Interviewer: The target is a carrier domain-containing protein from Paenibacillaceae: MEIKTDAKSAAVETFIRQVCKEKMNVEVPDRVDPSHPIEQAFELDSISMFELIVNLEEEYGIRIADAEVEQVGNMNLVELASYLERRQASG

The starting binder is an antibody Fv: VH: QVHLEESGGGLVKPGGSLRLSCVASGFTFSDYDMSWIRQAPGKGLEWLSYITSRRGRTSNADSMKGRFTISRDNARSSLYLQVHSLRVEDTAVYYCARVPGRGWGSRMEFGHWGQGTLVTVSS VL: QSALTQPPSASGTPGQRVTISCSGSSSKVRPFFVHWYQQLPGTAPKLLIYSDDKRPSGVPDRFSGSRSGTSASLAISGLRSEDEADYYCAALDRDRITGVFGTGTKVTVL

The predicted pose of the binder on its target:
């Protein structure tokens, strides 16, 4: 049974692809397995993953606590979309 | 067991160039990010750069931009630092260091250092 | 360049507790996971504390680290003469994605 993605996780995937290409100059796979952690799914190295975290903070207007940064890299797209929405709601 | 050996230092005149090398053994070099650090005589540690094991992405201190180039050859288990337009203030011991795993918080966690190679820039 | 700020020196008598601060700021260097290094004269630095408060195998438990916001601290309890060395903190600058070392602290055992 395939993992279903919703519009929120699809929007996050689109943002990740856009920022990797346009801001970070990082190539990512044409297709990603949405059930895998984003670091693995997008094949990001440690520099690129940290750059992505900074861009997520800027785009979503949030601060990701240092203790949570590694957890974010271990989230899949559905989990990340939920995390970002929750963090935006609480400020 | 884990061993890092720097070489390529020496006496050079201002304006000169050197290629520093760091040969690694005792681990799978291609699995690890690597870093260069230097220390001028009687001074503190200064981080210079690192290079990722995958895709060879680099991060460099502002003081090094335009004059120093980090690179690696995974087939030779070797890390390099090409230094150009050397100045007296570049006189230092240059260390290579291994960056562990993929952990985010580990980018400045240098558990394994070489013994350093001395670069002396003098007229 | 930017550095994490440390006191230039600290001292104590054998058996005392010595602490060393490592200060960043939200505007200059915002440290991401702080590590500590001990450097004996004429040697390469040795990792003493990693990821704010963790101790590598072989490092005595009288060395401890802590982190609060942009500041970190190294504590040496039960000070011994062999602890006389230079100590450096290090962190990734969260905003610039570059490494930074502290200015260094010379610990003297009286």
């Amino acid at each position: 049974m395939e993992i279903k993605t919703d519009a929120k996780s699809a929007a996050v995937e689109t943002f990740i692809r856009q920022v990797c290409k346009e801001k970070m100059n990082v190539e990512v796979p044409d297709r990603v397995d949405p059930s895998h952690p984003i670091e693995q799914a997008f094949e990001l190295d440690s520099i690129s993953m940290f750059e992505l975290i900074v861009n997520l903070e800027e785009e979503y207007g949030i601060r990701i606590a240092d203790a949570e940064v590694e957890q974010v890299g271990n989230m899949n797209l559905v989990e990340l979309a939920s995390y970002l929405e929750r963090r935006q709601a609480s400020g | 067991q884990v061993h890092l050996e720097e070489s390529g230092g020496g006496l050079v005149k201002p304006g000169g160039s050197l290629r520093l090398s760091c040969v690694a053994s005792g681990f799978t070099f291609s699995d690890y990010d690597m870093s260069w650090i230097r220390q001028a005589p009687g001074k503190g540690l200064e981080w210079l750069s690192y290079i990722t094991s995958r895709r060879g992405r680099t991060s460099n201190a502002d003081s090094m931009k335009g004059r120093f180039t980090i690179s690696r050859d995974n087939a030779r288990s070797s890390l390099y630092l090409q230094v150009h337009s050397l100045r007296v203030e570049d006189t230092a011991v240059y260390y290579c260091a291994r960056v562990p795993g993929r952990g985010w918080g580990s980018r400045m966690e240098f558990g394994h250092w070489g013994q350093g190679t001395l670069v002396t820039v003098s007229s | 360049q930017s550095a994490l700020t440390q006191p230039p020196s600290a001292s104590g008598t054998p058996g005392q507790r010595v602490t060393i601060s490592c200060s960043g700021s939200s505007s200059k260097v915002r440290p991401f996971f702080v590590h500590w290094y001990q450097q004996l004269p004429g040697t390469a630095p040795k990792l003493l504390i990693y990821s704010d408060d963790k101790r590598p195998s072989g490092v005595p438990d009288r060395f401890s680290g802590s982190r609060s916001g942009t500041s970190a601290s190294l504590a040496i309890s039960g000070l011994r003469s062999e602890d006389e060395a230079d100590y450096y903190c290090a962190a990734l600058d969260r905003d610039r994605i570059t490494g930074v070392f502290g200015t260094g602290t010379k610990v003297t055992v009286l």

How does it sit on the target?

Designer: It has no reliably predicted placement. All structures and binding outcomes here are computed, not measured. HC and LC mark the binder's heavy and light chains, each numbered sequentially rather than by an antibody convention.

Interviewer: What does LC P31→I do in CDR-L1?

Designer: With the placement uncertain, the proline has no contacts to assign. The design ranks better and becomes the baseline. The isoleucine only grazes target D66, so the benefit may come from freeing the loop from proline's backbone constraint.

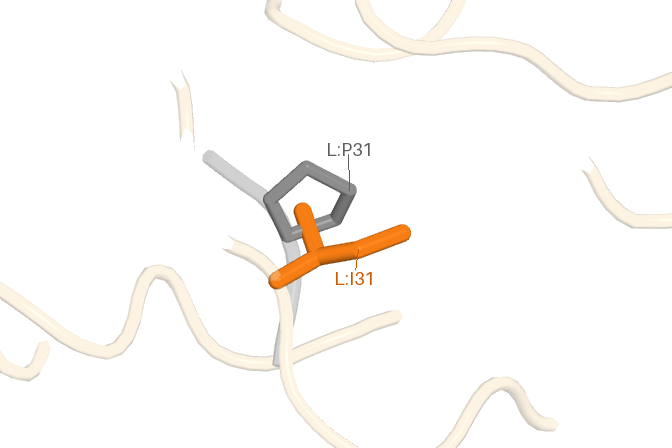
LC P31→I, with the old side chain gray and the new one orange; target residues, blue in these close-ups, are too distant to appear here. Only one of the repeated predictions is pictured each time, with dashes for its possible hydrogen bonds; the discussion ignores those that don't recur across predictions.

Interviewer: What about HC Y50→R/LC L92→K?

Designer: The CDR-H2 tyrosine brushes target I47, and the CDR-L3 leucine rests against target F50. This design ranks far worse and is dropped. It has no dependable pose. Placing two positive charges beside hydrophobic residues is a plausible cause, though neither swap can be blamed alone.

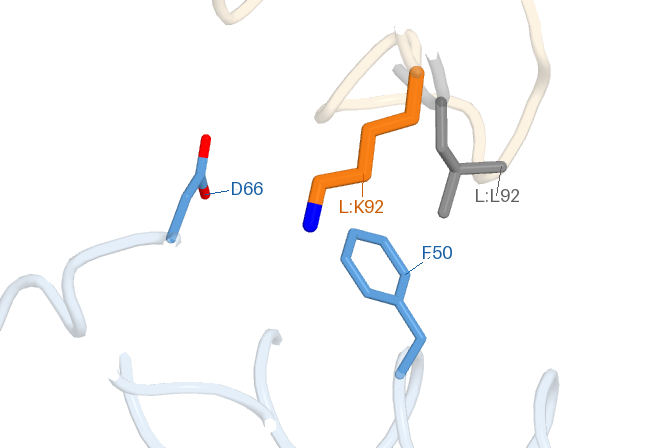
LC L92→K, shown with target F50 and D66.

Interviewer: How does HC R107→Q fare in CDR-H3?

Designer: The arginine lies against target S46 and F50, hydrogen-bonding to the serine. Predicted affinity is about the same, so the baseline stays. Glutamine only skims both residues. HC D33 loses its hydrogen bond to target S46 and HC W104 leaves target G73, while LC R94 gains packing against target F50. Those changes may offset any benefit of removing the charge.

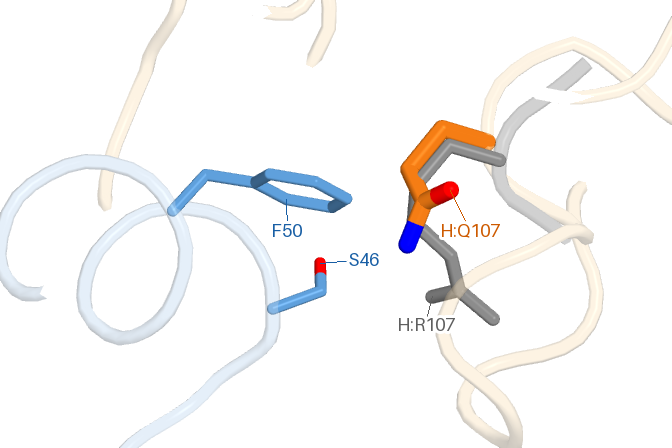
HC R107→Q beside target S46 and F50.

Interviewer: And LC D95→N, in CDR-L3?

Designer: The aspartate sits near target E57, another negative charge. The swap is expected to hurt and is not kept. Asparagine finds no lasting contact. LC R94 gains packing against target F50, but HC W104 leaves target G73 and HC R107 loses its hydrogen bond to target S46. Perhaps the aspartate helps position the loops, outweighing the apparent repulsion.

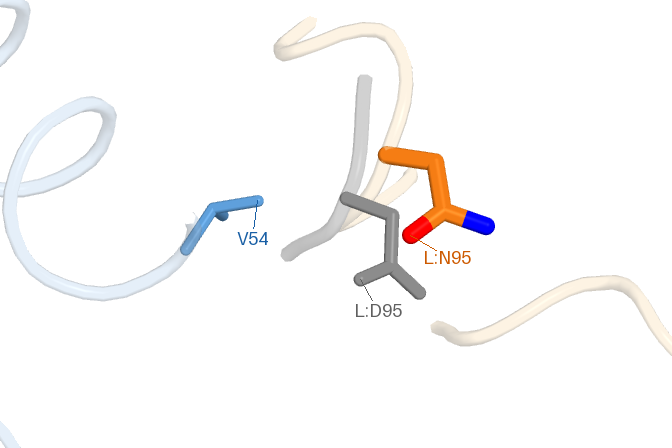
LC D95→N, shown with target V54.

Interviewer: What happens with HC G105→I/LC F32→Y?

Designer: The CDR-H3 glycine makes a backbone hydrogen bond to target E70, and the CDR-L1 phenylalanine meets target F50, D66 and V69. Predicted affinity increases, and both swaps join the baseline. Isoleucine now packs against target E70, while tyrosine keeps the old ring's partners. HC W104 gives up its packing with target E70 and its hydrogen bond to target E39. Isoleucine's added surface may help, as may a hydroxyl near an acidic residue, but their contributions cannot be separated.

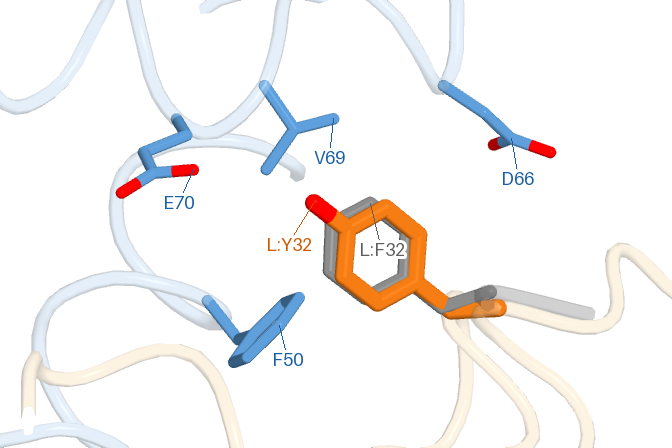
LC F32→Y among target F50, D66, V69 and E70.

Interviewer: What does LC L92→I change?

Designer: The leucine contacts target F50. With its isomer there, the modelled interface deteriorates, so leucine stays. Isoleucine still reaches that ring, but LC I97 loses its packing against target I47. Branching closer to the backbone may disturb the loop's fit even though the chemistry remains hydrophobic.

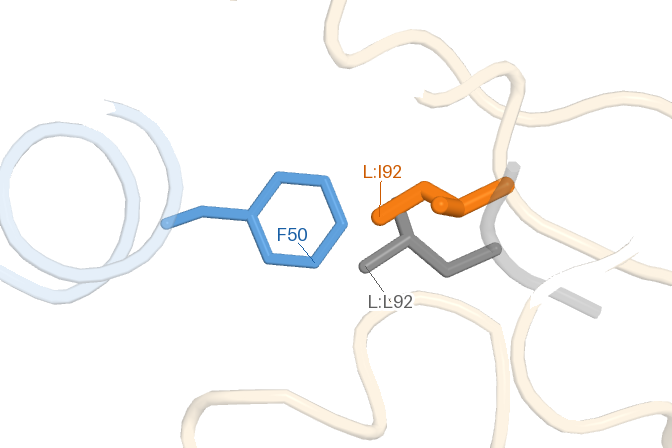
LC L92→I next to target F50.

Interviewer: How about HC V99→T in CDR-H3?

Designer: The valine has no consistent contact with the target. The design ranks about level and is not adopted. Threonine has none either, and although LC F33 gains packing against target D66, that brings no clear advantage. The similar shapes probably explain the tolerance.

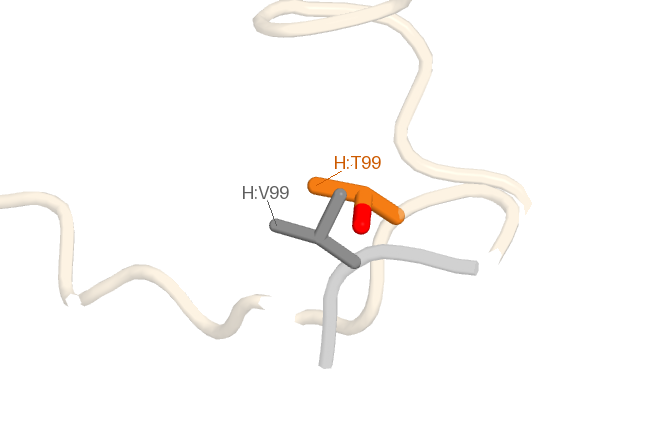
HC V99→T, with no target residue near enough to show.

Interviewer: And LC I31→V?

Designer: The isoleucine lightly touches target D66. Predicted affinity is essentially unchanged, and the baseline keeps isoleucine. Valine makes the same faint contact, which fits the idea that replacing proline matters more than the exact size of its replacement.

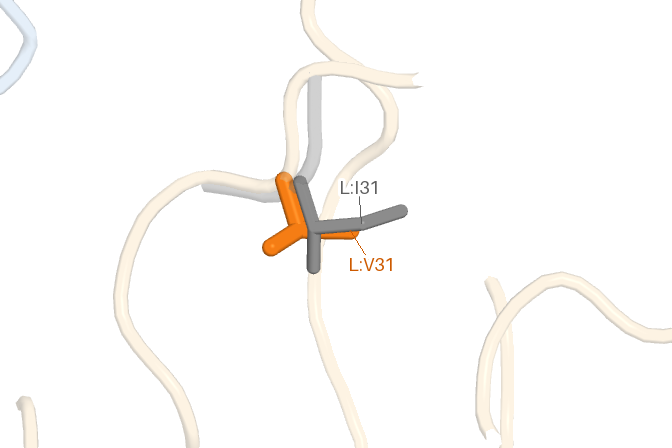
LC I31→V, with no target residue in drawing range.

Interviewer: What comes of HC T52→L in CDR-H2?

Designer: The threonine hydrogen-bonds to target D45 and packs against both it and target I47. Predicted affinity is lower, so the swap is discarded. Leucine keeps the packing but has no hydroxyl for the bond. HC D33 also loses its bond to target S46, and HC R55 loses contact with target V26 and the E27 backbone. HC R57 gains a salt bridge to target D45 and HC W104 gains packing with target E70, apparently too little compensation. A small polar residue seems to hold this network together.

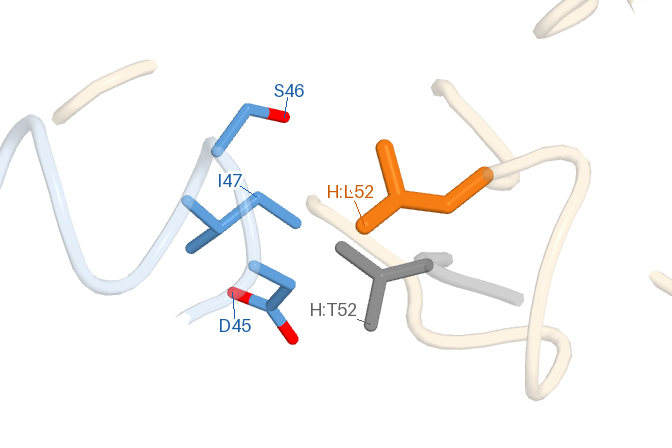
HC T52→L with target D45, S46 and I47.

Interviewer: What about HC W104→H?

Designer: This CDR-H3 tryptophan spreads across target E39, S46, M49, F50, V69 and G73. The design ranks about the same, and tryptophan stays. Histidine merely brushes target E70, while HC I105 picks up target V69 and LC F33 picks up target D66. They may compensate, but the contacts do not fully explain why so much packing is dispensable.

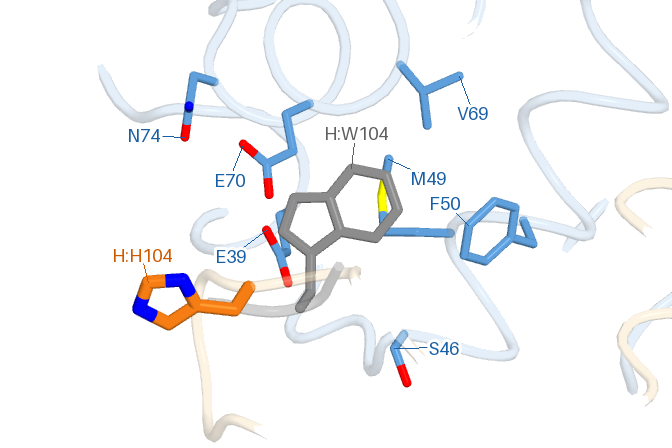
HC W104→H amid target E39, S46, M49, F50, V69, E70 and N74.

Interviewer: How does HC R54→S turn out?

Designer: The CDR-H2 arginine lies along target E43. Predicted affinity decreases, leaving the baseline as it is. Serine just grazes target D45, and neighbouring HC R55 loses its packing against target V26. Serine is probably too short to support this part of the interface.

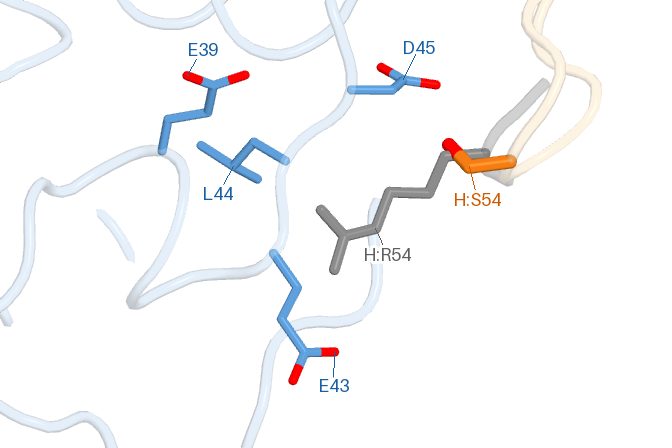
HC R54→S near target E39, E43, L44 and D45.

Interviewer: And the pair HC R57→A/LC Y32→G?

Designer: The CDR-H2 arginine packs against target V26, D45 and I47, hydrogen-bonds to S48 and forms a salt bridge with E51. The tyrosine covers target F50, D66 and V69. The modelled interface deteriorates sharply, and the pair is rejected. The binder can no longer be placed with confidence. Stripping two large side chains likely removes support on both chains, though each one's share is unknown.

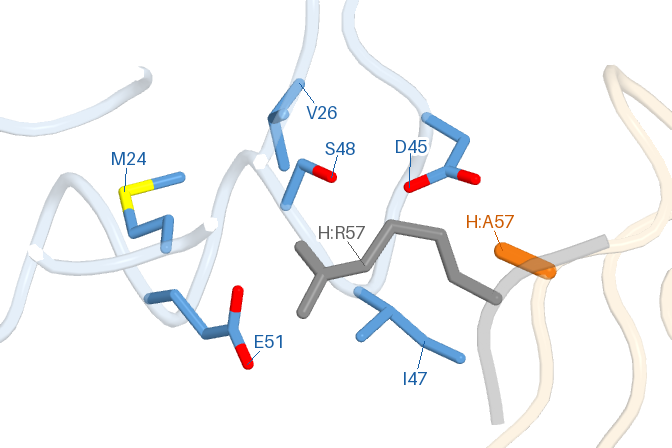
HC R57→A with target M24, V26, D45, I47, S48 and E51.

Interviewer: What happens with HC T52→I/LC D95→G?

Designer: The threonine bonds to target D45 and packs there and against I47; the aspartate is near target E57. Predicted affinity is far lower, so neither swap is kept. Isoleucine retains the packing without the hydrogen bond, and glycine has no stable contact. HC R54 loses its packing with target E43, and HC R55 again lets go of target V26 and the E27 backbone. Salt bridges form from HC R55 to target E43 and from HC R57 to target D45, and HC I105 reaches target V69, without rescuing the design. The missing hydroxyl may matter again, but both positions also fare worse under earlier single swaps.

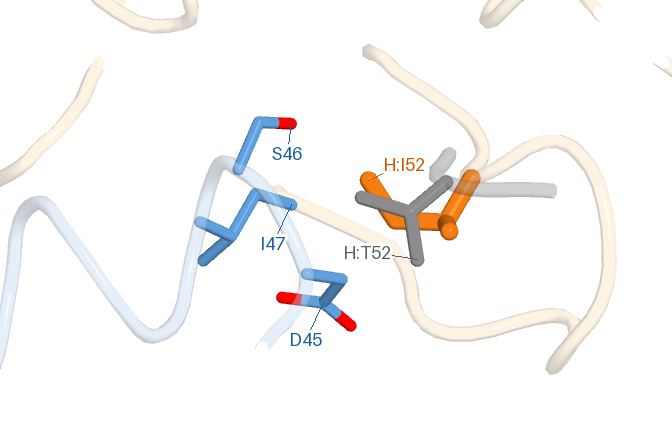
HC T52→I beside target D45, S46 and I47.

Interviewer: How does HC R107→I fare?

Designer: The arginine hydrogen-bonds to target S46 and rests against it and F50. This design ranks far better and becomes the baseline. Isoleucine keeps only the packing against target F50, so extra contacts are not the explanation. A compact hydrophobic side chain probably suits that ring and avoids the cost of burying a polar group. Glutamine's level result here suggests that removing the charge is not enough.

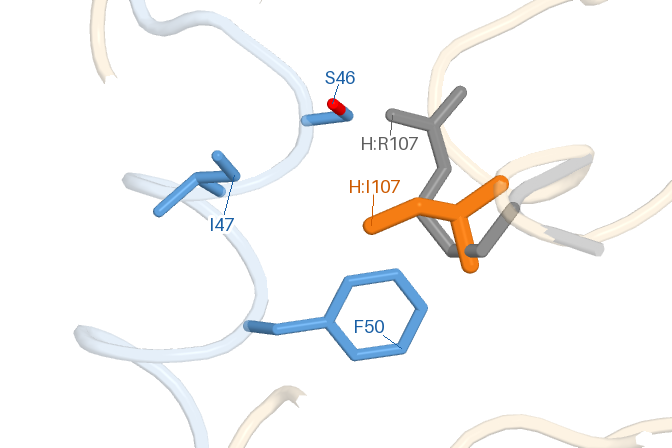
HC R107→I with target S46, I47 and F50.

Interviewer: What about HC V99→T/HC R102→G?

Designer: Neither CDR-H3 residue steadily engages the target. Predicted affinity holds about level, and the baseline stands. The replacements make no steady contact either, although HC I107 adds packing against target S46. These side chains appear to contribute little directly.

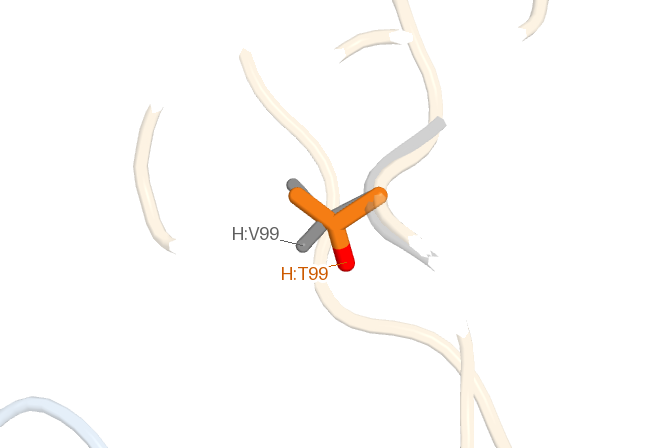
HC V99→T, with no target residue close enough to appear.

Interviewer: And LC V29→M in CDR-L1?

Designer: The valine has no regular partner on the target. The swap is expected to make little difference and is left out. Methionine finds no partner either, so its extra length seems to go unused.

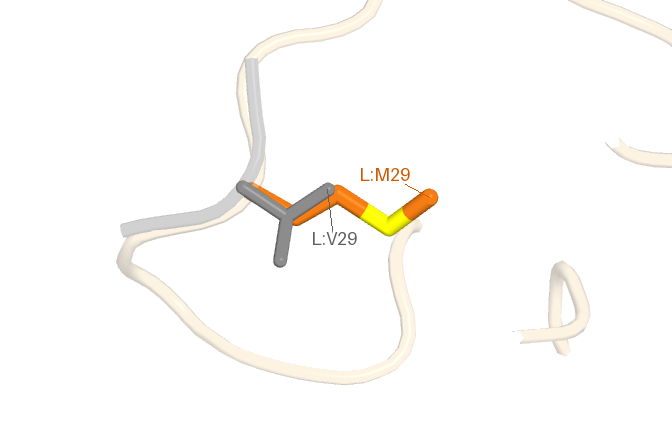
LC V29→M, with the target too distant to draw.

Interviewer: What does HC G103→R do?

Designer: This CDR-H3 glycine makes no persistent target contact. The design ranks about the same, so glycine remains. Arginine forms a salt bridge with target E70, and HC I105 gains packing against target F50. The cost of immobilising a long side chain and shedding its water may cancel the attraction.

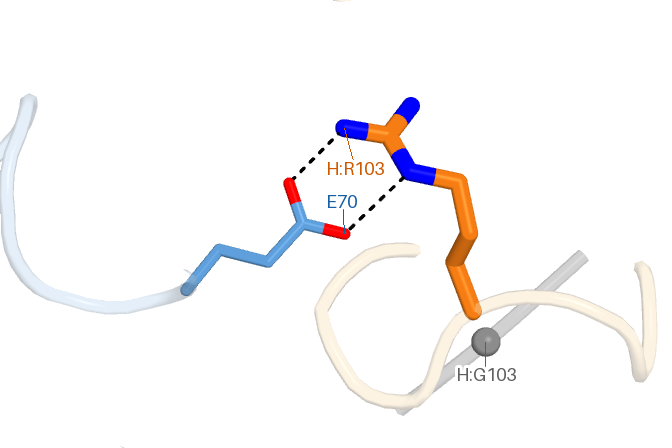
HC G103→R next to target E70.

Interviewer: How about HC R54→F/LC R30→A?

Designer: HC R54 packs against target E43. LC R30, in CDR-L1, forms a salt bridge with target E57 but also sits near the positive target R63. Predicted affinity hardly moves, and the pair is not carried forward. Phenylalanine keeps the packing with target E43, while alanine skims target D66. LC Y32 loses target F50 and V69, and framework residue LC R67 loses its salt bridge to target D66. In exchange, HC I105 and LC R94 reach target F50, and LC F33 reaches target E70. Alongside the serine result, this suggests that bulk matters more than charge at HC 54, though the paired swap leaves that uncertain.

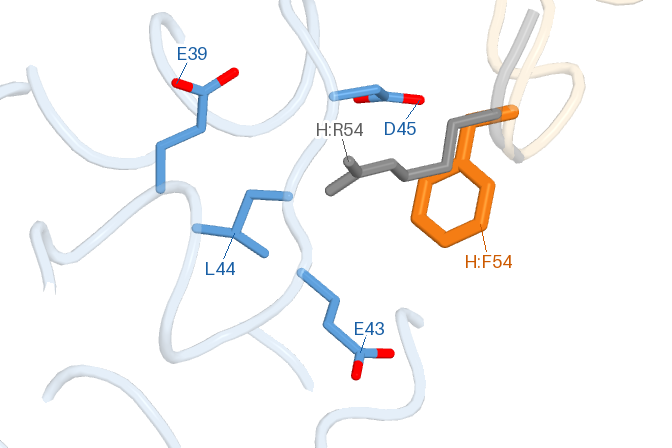
HC R54→F near target E39, E43, L44 and D45.

Interviewer: Which design is best overall?

Designer: The one carrying HC G105→I/HC R107→I/LC P31→I/LC F32→Y. It ranks far better than the start and has a confidently predicted interface. Its sequence is: VH: QVHLEESGGGLVKPGGSLRLSCVASGFTFSDYDMSWIRQAPGKGLEWLSYITSRRGRTSNADSMKGRFTISRDNARSSLYLQVHSLRVEDTAVYYCARVPGRGWISIMEFGHWGQGTLVTVSS VL: QSALTQPPSASGTPGQRVTISCSGSSSKVRIYFVHWYQQLPGTAPKLLIYSDDKRPSGVPDRFSGSRSGTSASLAISGLRSEDEADYYCAALDRDRITGVFGTGTKVTVL

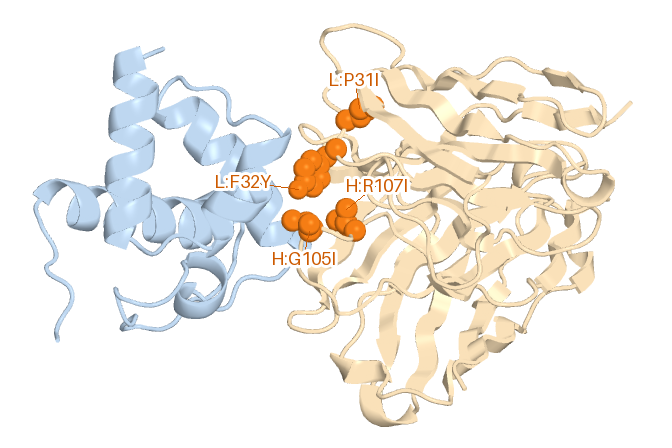
The whole final complex, with the target pale blue, the binder pale orange and side chains that differ from the start as orange spheres.

Interviewer: So what does this target want from a binder?

Designer: The predictions favor hydrophobic and aromatic cover for the target helix bearing I47 and F50. HC I107, LC Y32, LC L92 and LC I97 surround target F50, while HC Y50 meets target I47 and HC I105 adds packing at target E70. HC W104 also packs broadly, although histidine is tolerated there. At LC 31, either isoleucine or valine appears preferable to proline.

Around that core, they favor polar partners: HC D33 for target S46, the small hydroxyl-bearing HC T52 for target D45, HC R55 for the target backbone, and HC R57 for target S48 and E51. HC 54 seems to need a large side chain against target E43. LC R30, LC R67 and LC R94 supply positive charge to the acidic patch of target E57 and D66.

The predictions argue against trading the hydroxyl at HC 52 for hydrophobic bulk, shrinking HC 54, putting charges at HC 50 and LC 92 together, or stripping HC 57 and LC 32 together. Even conservative swaps at LC L92 and LC D95 are expected to hurt, and an extra salt bridge need not help. The clearest predicted gain comes from a well-fitted hydrophobic side chain at HC 107, against target F50.